The target was an ASCH domain-containing protein from the Terrabacteria group, possibly one domain of a longer chain. Its binding site consisted mostly of loops, bordered by a helix and a little strand.

Target sequence: MSVRQPWAYAILRLGKDVENRANRKGQDAARKQFAHTGPLLIHASTRTAGPEAWREIERLAPGHPLPALGGSDPATQLGAVIGIVTVHTVHTADACSNSRDDYGYCSRWAQPDAAHLMLTQPRVLAHPIYLPGRLGLWSITDALTLAAISRELA

The starting design, an 87-residue minibinder: SKEMKKLLLKAIKVLLKHAGKKVRKVMEKAPFLPLGEVIVRVIKIIEKEIKKASGEEKEKLEEVKTIAQTKPPPFIELLAKVLGLPQ

Predicted structure:
């Protein structure tokens, strides 16, 4: 799944445990589009989020200096598989019954009007594997690319 | 690293044989783009050449793709030098 930086960094390094996905047809359409549980590769898009994303991360994870994108940390790269997570459940913001605290949703990272992919067990690849991204939930089918990723995960 | 440079130069020669003009256009823009964008654009060019190729040439191009995917900083750095372009 392709994620824009710095959100991919937040998932892998800052404890961002929810990925928000919207669909023009509404939250249920987003939930159905992103209906997946189990292992999920995090591909960092070549496109980055706007300045609002940096401000929001600073607000939600204060005291964590945000490194420059494309620097020495593999979690800051663009255009690559940079990590893996486990998706344990997917629900809509309207159906979010797990208000655990001050955030009103399942996580402080959760957004209104979205499907919430609940993430656990983030792991960064020491050596990112570069490839073009795609929209939505997508599979890597190239055998050599899969072999390179499997080697990094072993 | 000497063995790495030989591997990279072999891959670059194969790439430029099949797509030198297209690769040059990407590399001319490289100082103005993030490394990941440059690499992804180069990988897209390689993938198009793989679809056109067969036999041994296809296998060589698949090896070039793997190198670009797994060794991007030294690959792009050396590619710019071979083309006589700024980094």
């Amino acid at each position: 799944m392709s994620v824009r930086q710095p959100w991919a960094y937040a998932i892998l390094r800052l404890g961002k445990d929810v990925e928000n996905r919207a669909n023009r047809k509404g939250q249920d359409a987003a939930r159905k589009q992103f209906a997946h549980t189990g292992p999920l590769l995090i591909h960092a898009s070549t496109r980055t989020a706007g300045p609002e994303a940096w401000r929001e991360i600073e607000r939600l994870a204060p005291g964590h200096p945000l490194p420059a994108l494309g620097g020495s940390d593999p979690a800051t790269q663009l255009g690559a598989v940079i990590g893996i997570v486990t998706v344990h459940t997917v629900h809509t913001a309207d159906a979010c019954s797990n208000s655990r605290d001050d955030y009103g949703y399942c996580s402080r990272w959760a957004q209104p009007d979205a499907a919430h992919l609940m993430l656990t067990q983030p792991r960064v690849l020491a050596h990112p594997i570069y490839l073009p991204g795609r929209l939505g939930l997508w599979s890597i089918t190239d055998a050599l690319t899969l072999a390179a990723i499997s080697r990094e995960l072993a | 690293s000497k063995e790495m440079k030989k591997l990279l130069l072999k891959a670059i020669k194969v790439l430029l044989k099949h797509a030198g003009k297209k690769v040059r256009k990407v590399m001319e823009k490289a100082p103005f783009l993030p490394l990941g964008e440059v690499i992804v654009r180069v990988i897209k060019i390689i993938e198009k050449e793989i679809k056109k190729a067969s036999g041994e040439e296809k296998e060589k191009l698949e090896e070039v793709k793997t190198i670009a995917q797994t060794k991007p900083p030294p690959f792009i750095e050396l590619l710019a030098k071979v083309l006589g372009l700024p980094q």

A script chose the substitutions, applying each set to the best design so far, which we will call the template. Every structure and outcome here came from a predictive model rather than a measurement, and real binding may differ.

## Round 1

We began with G36→S + I39→V + V42→N + Q69→I. In the binder's third helix, G36 grazed the target, I39 rested on target Y130, and V42 had no steady contact. Q69, in the fourth helix, packed on Y130 and hydrogen-bonded to its backbone and to target T145.

The variant underperformed in silico. S36 now touched target L78, while V39 and I69 both packed on Y130. Isoleucine kept the backbone-to-backbone bond to Y130 but could not replace glutamine's side-chain bonds, one plausible cost among four changes.

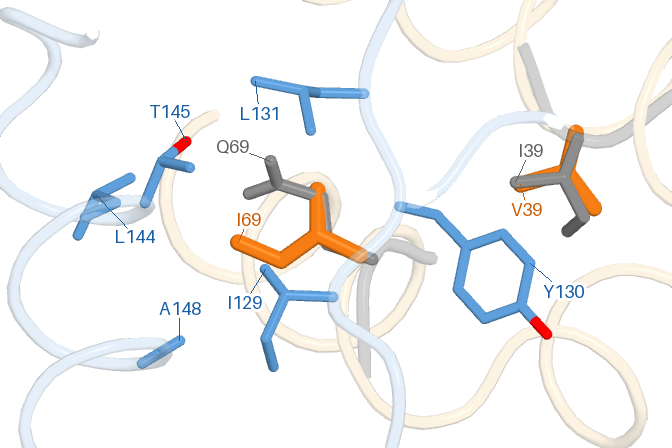
Q69→I and I39→V near target I129, Y130 and T145, with old side chains gray, new ones orange and target residues blue. In every panel, a dashed line is a polar contact in that particular model; the discussion ignores those that don't recur across predictions.

## Round 2

Next came V40→K + K44→M, both in the third helix. V40 had nestled against target T46, G79 and P132, and K44 had leaned on P132.

The pair was predicted to weaken binding severely, and no reliable pose emerged. A long, charged lysine may have been hard to accommodate in valine's snug position, though K44→M could also have contributed.

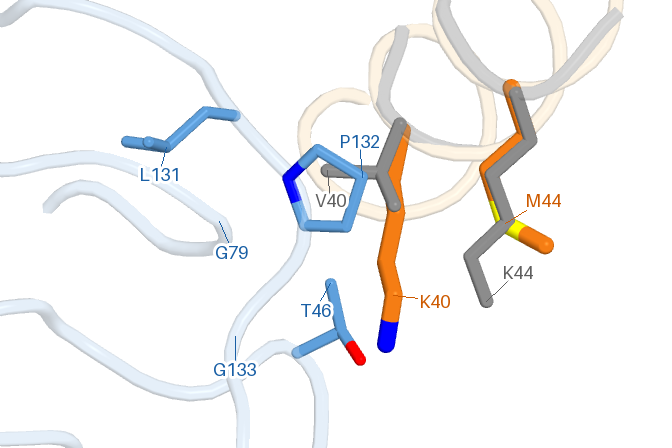
V40→K and K44→M, overlaid on the earlier pose, near target T46, G79 and P132.

## Round 3

G36→M + K65→H replaced a glycine lying close to target L78 and Y130, and a fourth-helix lysine that formed a salt bridge with target D142.

This fell far short of the template in silico, with no dependable placement. Methionine may have needed more room than there was, and histidine, shorter and mostly neutral, would be a poor partner for aspartate.

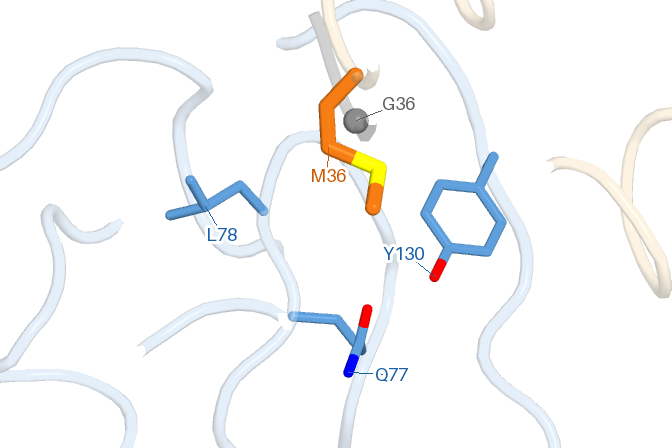
G36→M beside target Q77, L78 and Y130.

## Round 4

P34→Q changed a single binder loop residue, which had packed on target L78.

It was predicted to strengthen binding, and the variant became the template. Q34 kept the L78 contact and added a hydrogen bond to the backbone of target L69. The gain may have come from glutamine's reach and its amide, which can donate a bond where proline cannot.

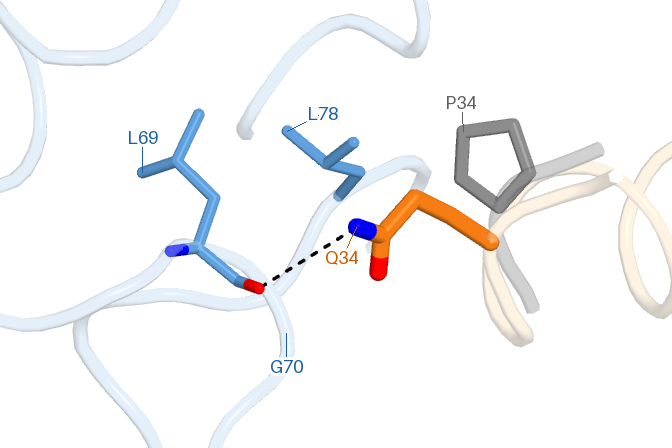
P34→Q among target L69, G70 and L78.

## Round 5

T70→I altered a fourth-helix threonine that only brushed target I129 and A148.

The substitution was expected to hurt. I70 did pack on A148, but binder Q69 stopped packing on Y130, and binder E62 came near the similarly charged target D142. The new hydrophobic contact apparently came at the expense of the surrounding fit.

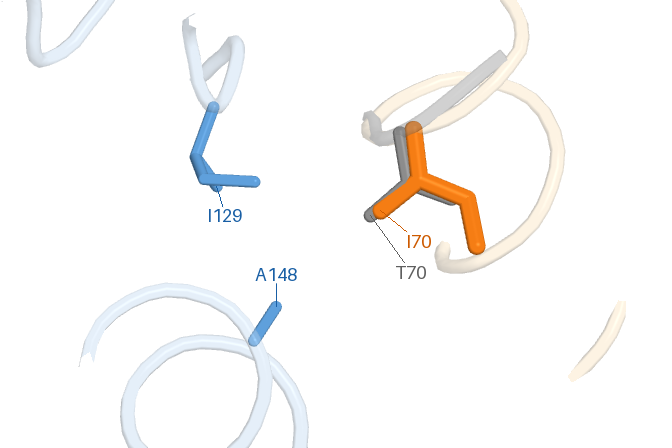
T70→I facing target I129 and A148.

## Round 6

Here we had Q34→G + I39→F + V40→I + E47→D. Q34 had engaged target L69 and L78, I39 had packed on Y130, and V40 on T46, G79 and P132. E47, farther along the third helix, had just reached P132.

Predicted binding weakened sharply, and the model could not settle on a pose. Glycine removed the loop's contacting side chain while two central residues grew, so lost contact and crowding were both possible causes.

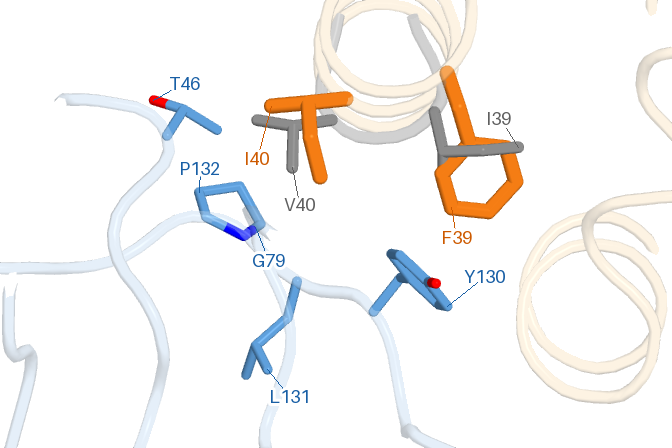
V40→I and I39→F, superimposed on the earlier pose, near target T46, Y130 and P132.

## Round 7

Q34→N + I39→F + K44→R + E62→D revisited the residues touching target L69 and L78, Y130, and P132, respectively, along with E62, which skimmed target L144.

The set underperformed badly in silico and yielded no trustworthy complex. Asparagine offered glutamine's amide with less reach, and phenylalanine again put bulk beside Y130, but neither could be singled out.

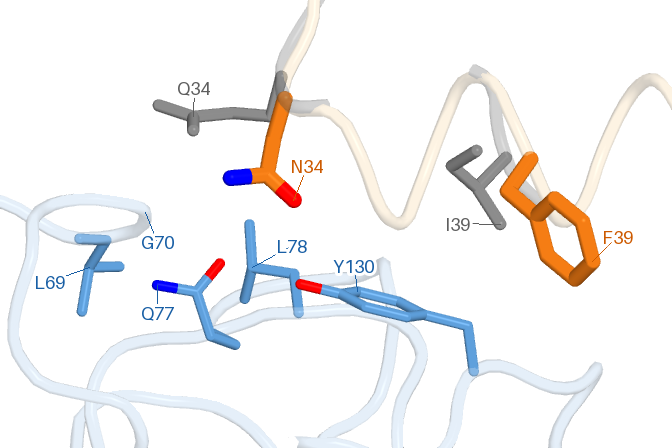
Q34→N and I39→F near target L69, L78 and Y130.

## Round 8

In K21→P + A30→S + Q34→S + V40→I, the first two sites lay in the binder's second helix, without steady target contacts. Q34 had held target L69 and L78, and V40 had sat against T46, G79 and P132.

The combination was expected to hurt considerably. S34 lost the hydrogen bond and hardly reached L78. I40 traded T46 for target L131, while binder I43 lost its packing on P132 and Q69 its packing on Y130. The larger residue may have displaced its neighbours, and proline may have disturbed the second helix.

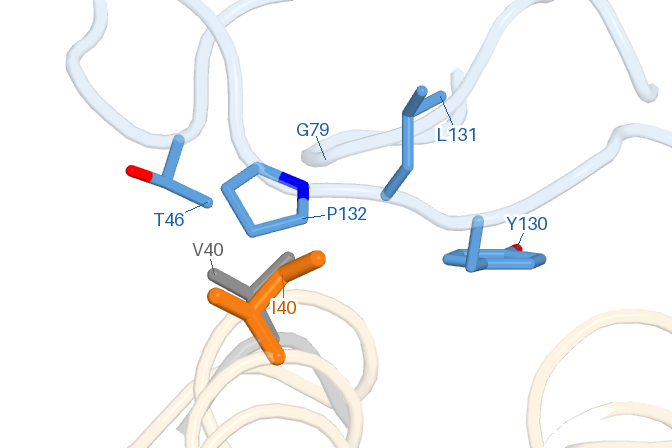
V40→I amid target T46, G79, L131 and P132.

## Round 9

The substitutions were I43→L + E47→Q + Q69→F + P72→D. I43 had spanned target Y130 and P132, with E47 at the edge of P132. Q69 had bonded to Y130 and T145, and P72, in the fifth helix, had packed on Y130.

A large loss of binding was predicted, with no convincing pose. Three residues around Y130 had changed together, and phenylalanine's lack of hydrogen-bonding groups and aspartate's charge beside the ring were both plausible liabilities.

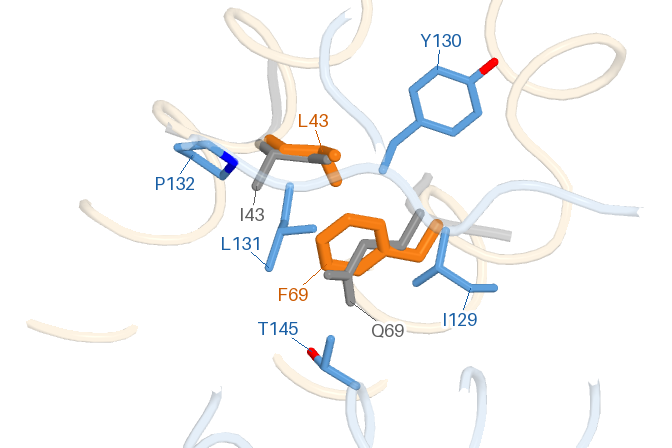
Q69→F and I43→L, placed on the earlier pose, around target Y130, P132 and T145.

## Round 10

E47→Q + A68→V involved two peripheral residues. E47 had lightly touched target P132, and A68, in the fourth helix, had no steady partner on the target.

The pair outperformed the template in silico and was carried forward. Neither new residue gained a contact. Binder Q34 even lost its bond to L69, so that bond seemed dispensable, and E62 approached the like charge of D142. The contacts did not explain this improvement.

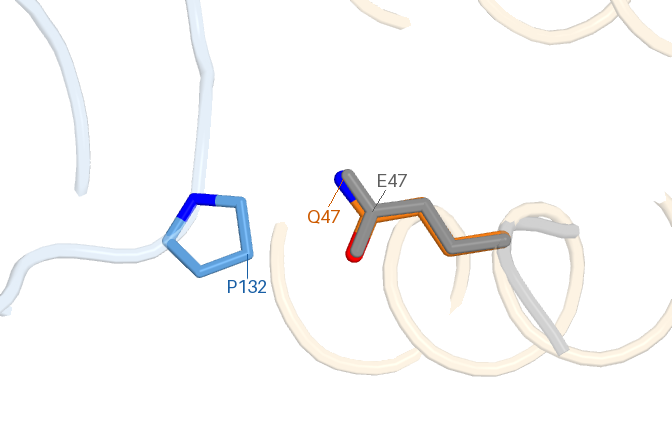
E47→Q beside target P132.

## Round 11

With V40→I + Q47→T, we returned to the valine packed on target T46, G79 and P132, and the glutamine grazing P132.

These were predicted to weaken binding. I40 kept valine's partners and added L131, while T47 made no steady contact. As in round 8, binder I43 no longer packed on P132, suggesting that an extra methyl group at position 40 cost its neighbour a contact, although Q47→T may have mattered too.

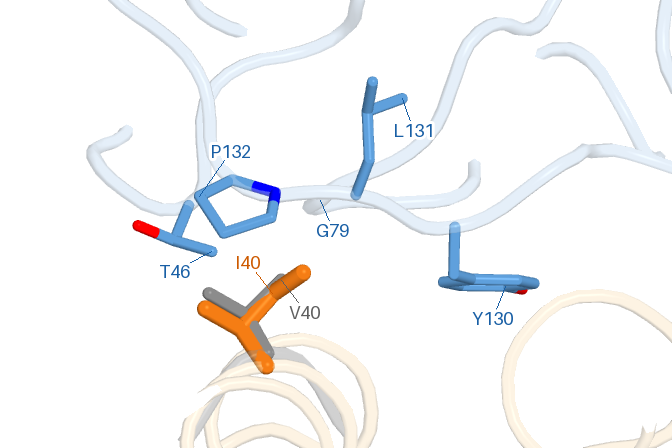
V40→I against target T46, G79, L131 and P132.

## Round 12

I39→F + V40→I + T70→W + P72→Y enlarged four residues. I39 and P72 had flanked target Y130, V40 had contacted T46, G79 and P132, and T70 had lain near I129 and A148.

In silico, the variant underperformed by a wide margin, and its position on the target was unresolved. Three new aromatic rings may have been more than this surface could accommodate.

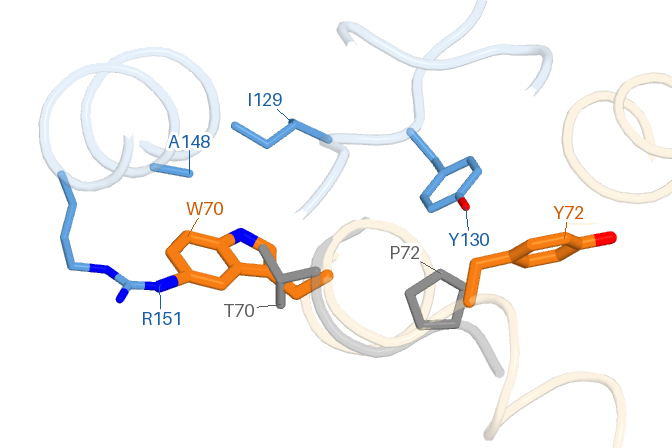
T70→W and P72→Y near target I129, Y130, A148 and R151.

## Round 13

I43→A + Q47→K changed the isoleucine bridging target Y130 and P132, and the glutamine one helical turn away, at the fringe of P132.

The pair was expected to hurt greatly, and no credible pose was found. Alanine was probably too small to cover both rings, while the effect of the added positive charge remained unknown.

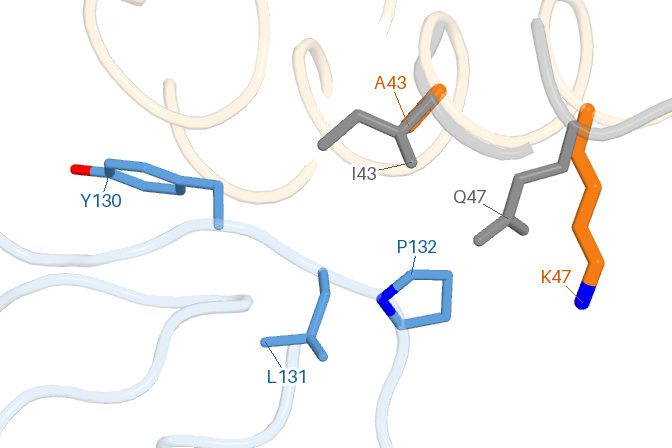
I43→A and Q47→K alongside target Y130, L131 and P132.

## Round 14

L8→F + A11→G + E37→R + P72→G included two first-helix residues with no steady target contact. E37, in the third helix, had by now been packing on target T46, and P72 on Y130.

This set was predicted to strengthen binding and became the template. R37 packed on T46 and hydrogen-bonded to its backbone, a natural role for arginine's long, donor-rich side chain. G72 made no steady contact, but binder P73 took over the packing on Y130. Both may have helped, though the first-helix changes could have shared the credit.

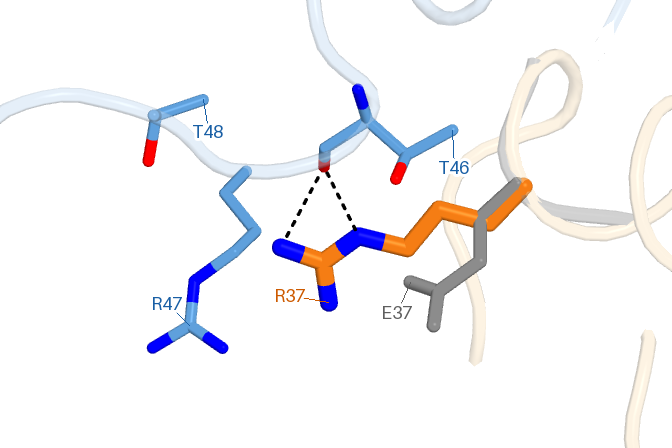
E37→R next to target T46, R47 and T48.

## Round 15

Then came I43→T + E62→Q + K65→I + P73→Q. I43 and P73 had both packed on target Y130, and I43 also on P132. Near target D142, E62 had presented a like charge and K65 had formed the salt bridge.

The variant underperformed heavily in silico. T43 retained only P132, I65 and Q73 had no steady contacts, and Q62 merely brushed L144. Any relief from repulsion was probably outweighed by losing the salt bridge and much of the packing on Y130.

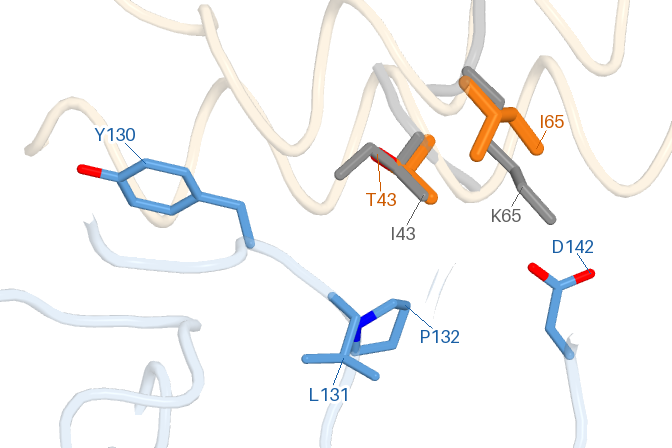
I43→T and K65→I near target Y130, P132 and D142.

## Round 16

I43→M changed only the binder residue spanning target Y130 and P132.

On its own, it was expected to hurt. M43 scarcely touched Y130 and lost P132, and new packing by binder Q69 on target I129 and T145 did not compensate. Since methionine is also hydrophobic, isoleucine's particular branched shape seemed to matter.

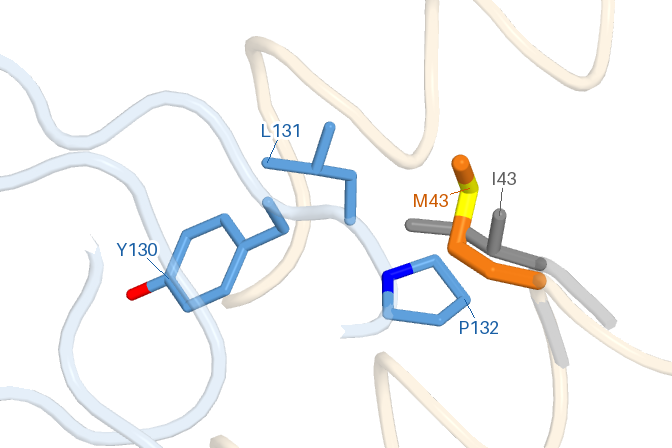
I43→M beside target Y130, L131 and P132.

## Round 17

Q69→I, seen in company in round 1, now stood alone. The glutamine had packed on target Y130 and hydrogen-bonded to its backbone and to T145.

Binding was predicted to weaken. I69 preserved the packing and the backbone-to-backbone bond, but both side-chain hydrogen bonds disappeared. The amide therefore appeared to supply something that hydrophobic contact could not.

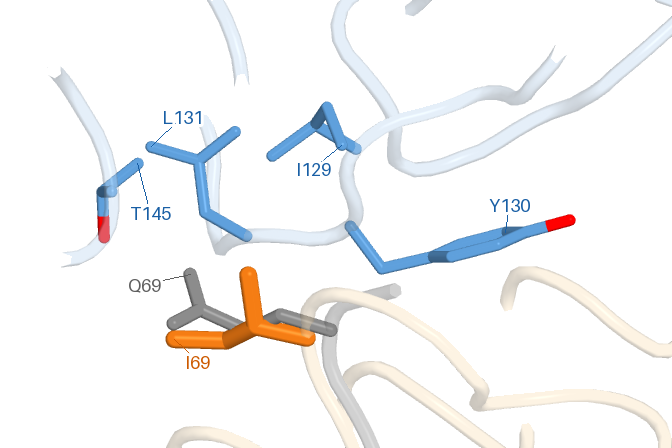
Q69→I among target I129, Y130, L131 and T145.

## What the predictions favored

The best design came from round 14 and carried L8→F + A11→G + P34→Q + E37→R + E47→Q + A68→V + P72→G. It far outperformed the starting design in silico, with a confidently modelled interface.

Its sequence: SKEMKKLFLKGIKVLLKHAGKKVRKVMEKAPFLQLGRVIVRVIKIIQKEIKKASGEEKEKLEEVKTIVQTKGPPFIELLAKVLGLPQ

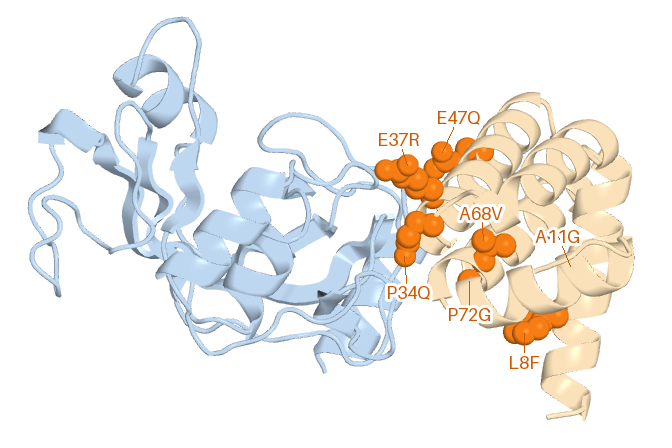
The whole final complex, with the target pale blue, the binder pale orange and side chains that differ from the start as orange spheres.

The predictions favored a compact hydrophobic patch over target Y130 and P132, made of binder I39, V40 and I43, with K44 and P73 at its edges. Evidence for the exact side chain was clearest at I43, where even methionine fell short.

Around that patch, they favored polar residues with reach. Binder Q69 bonded to the Y130 backbone and T145, and Q34 lay against L78, both supported by single substitutions. K65 paired with target D142 and R37 with the T46 backbone, though these positions changed only in combinations.

The predictions argued against replacing the amide at binder position 69, shortening residue 34, enlarging residues 36, 39, 40 or 70, and giving up the salt bridge, with most of these warnings resting on grouped substitutions. An added contact was often of no benefit when a neighbour lost its hold on Y130 or P132.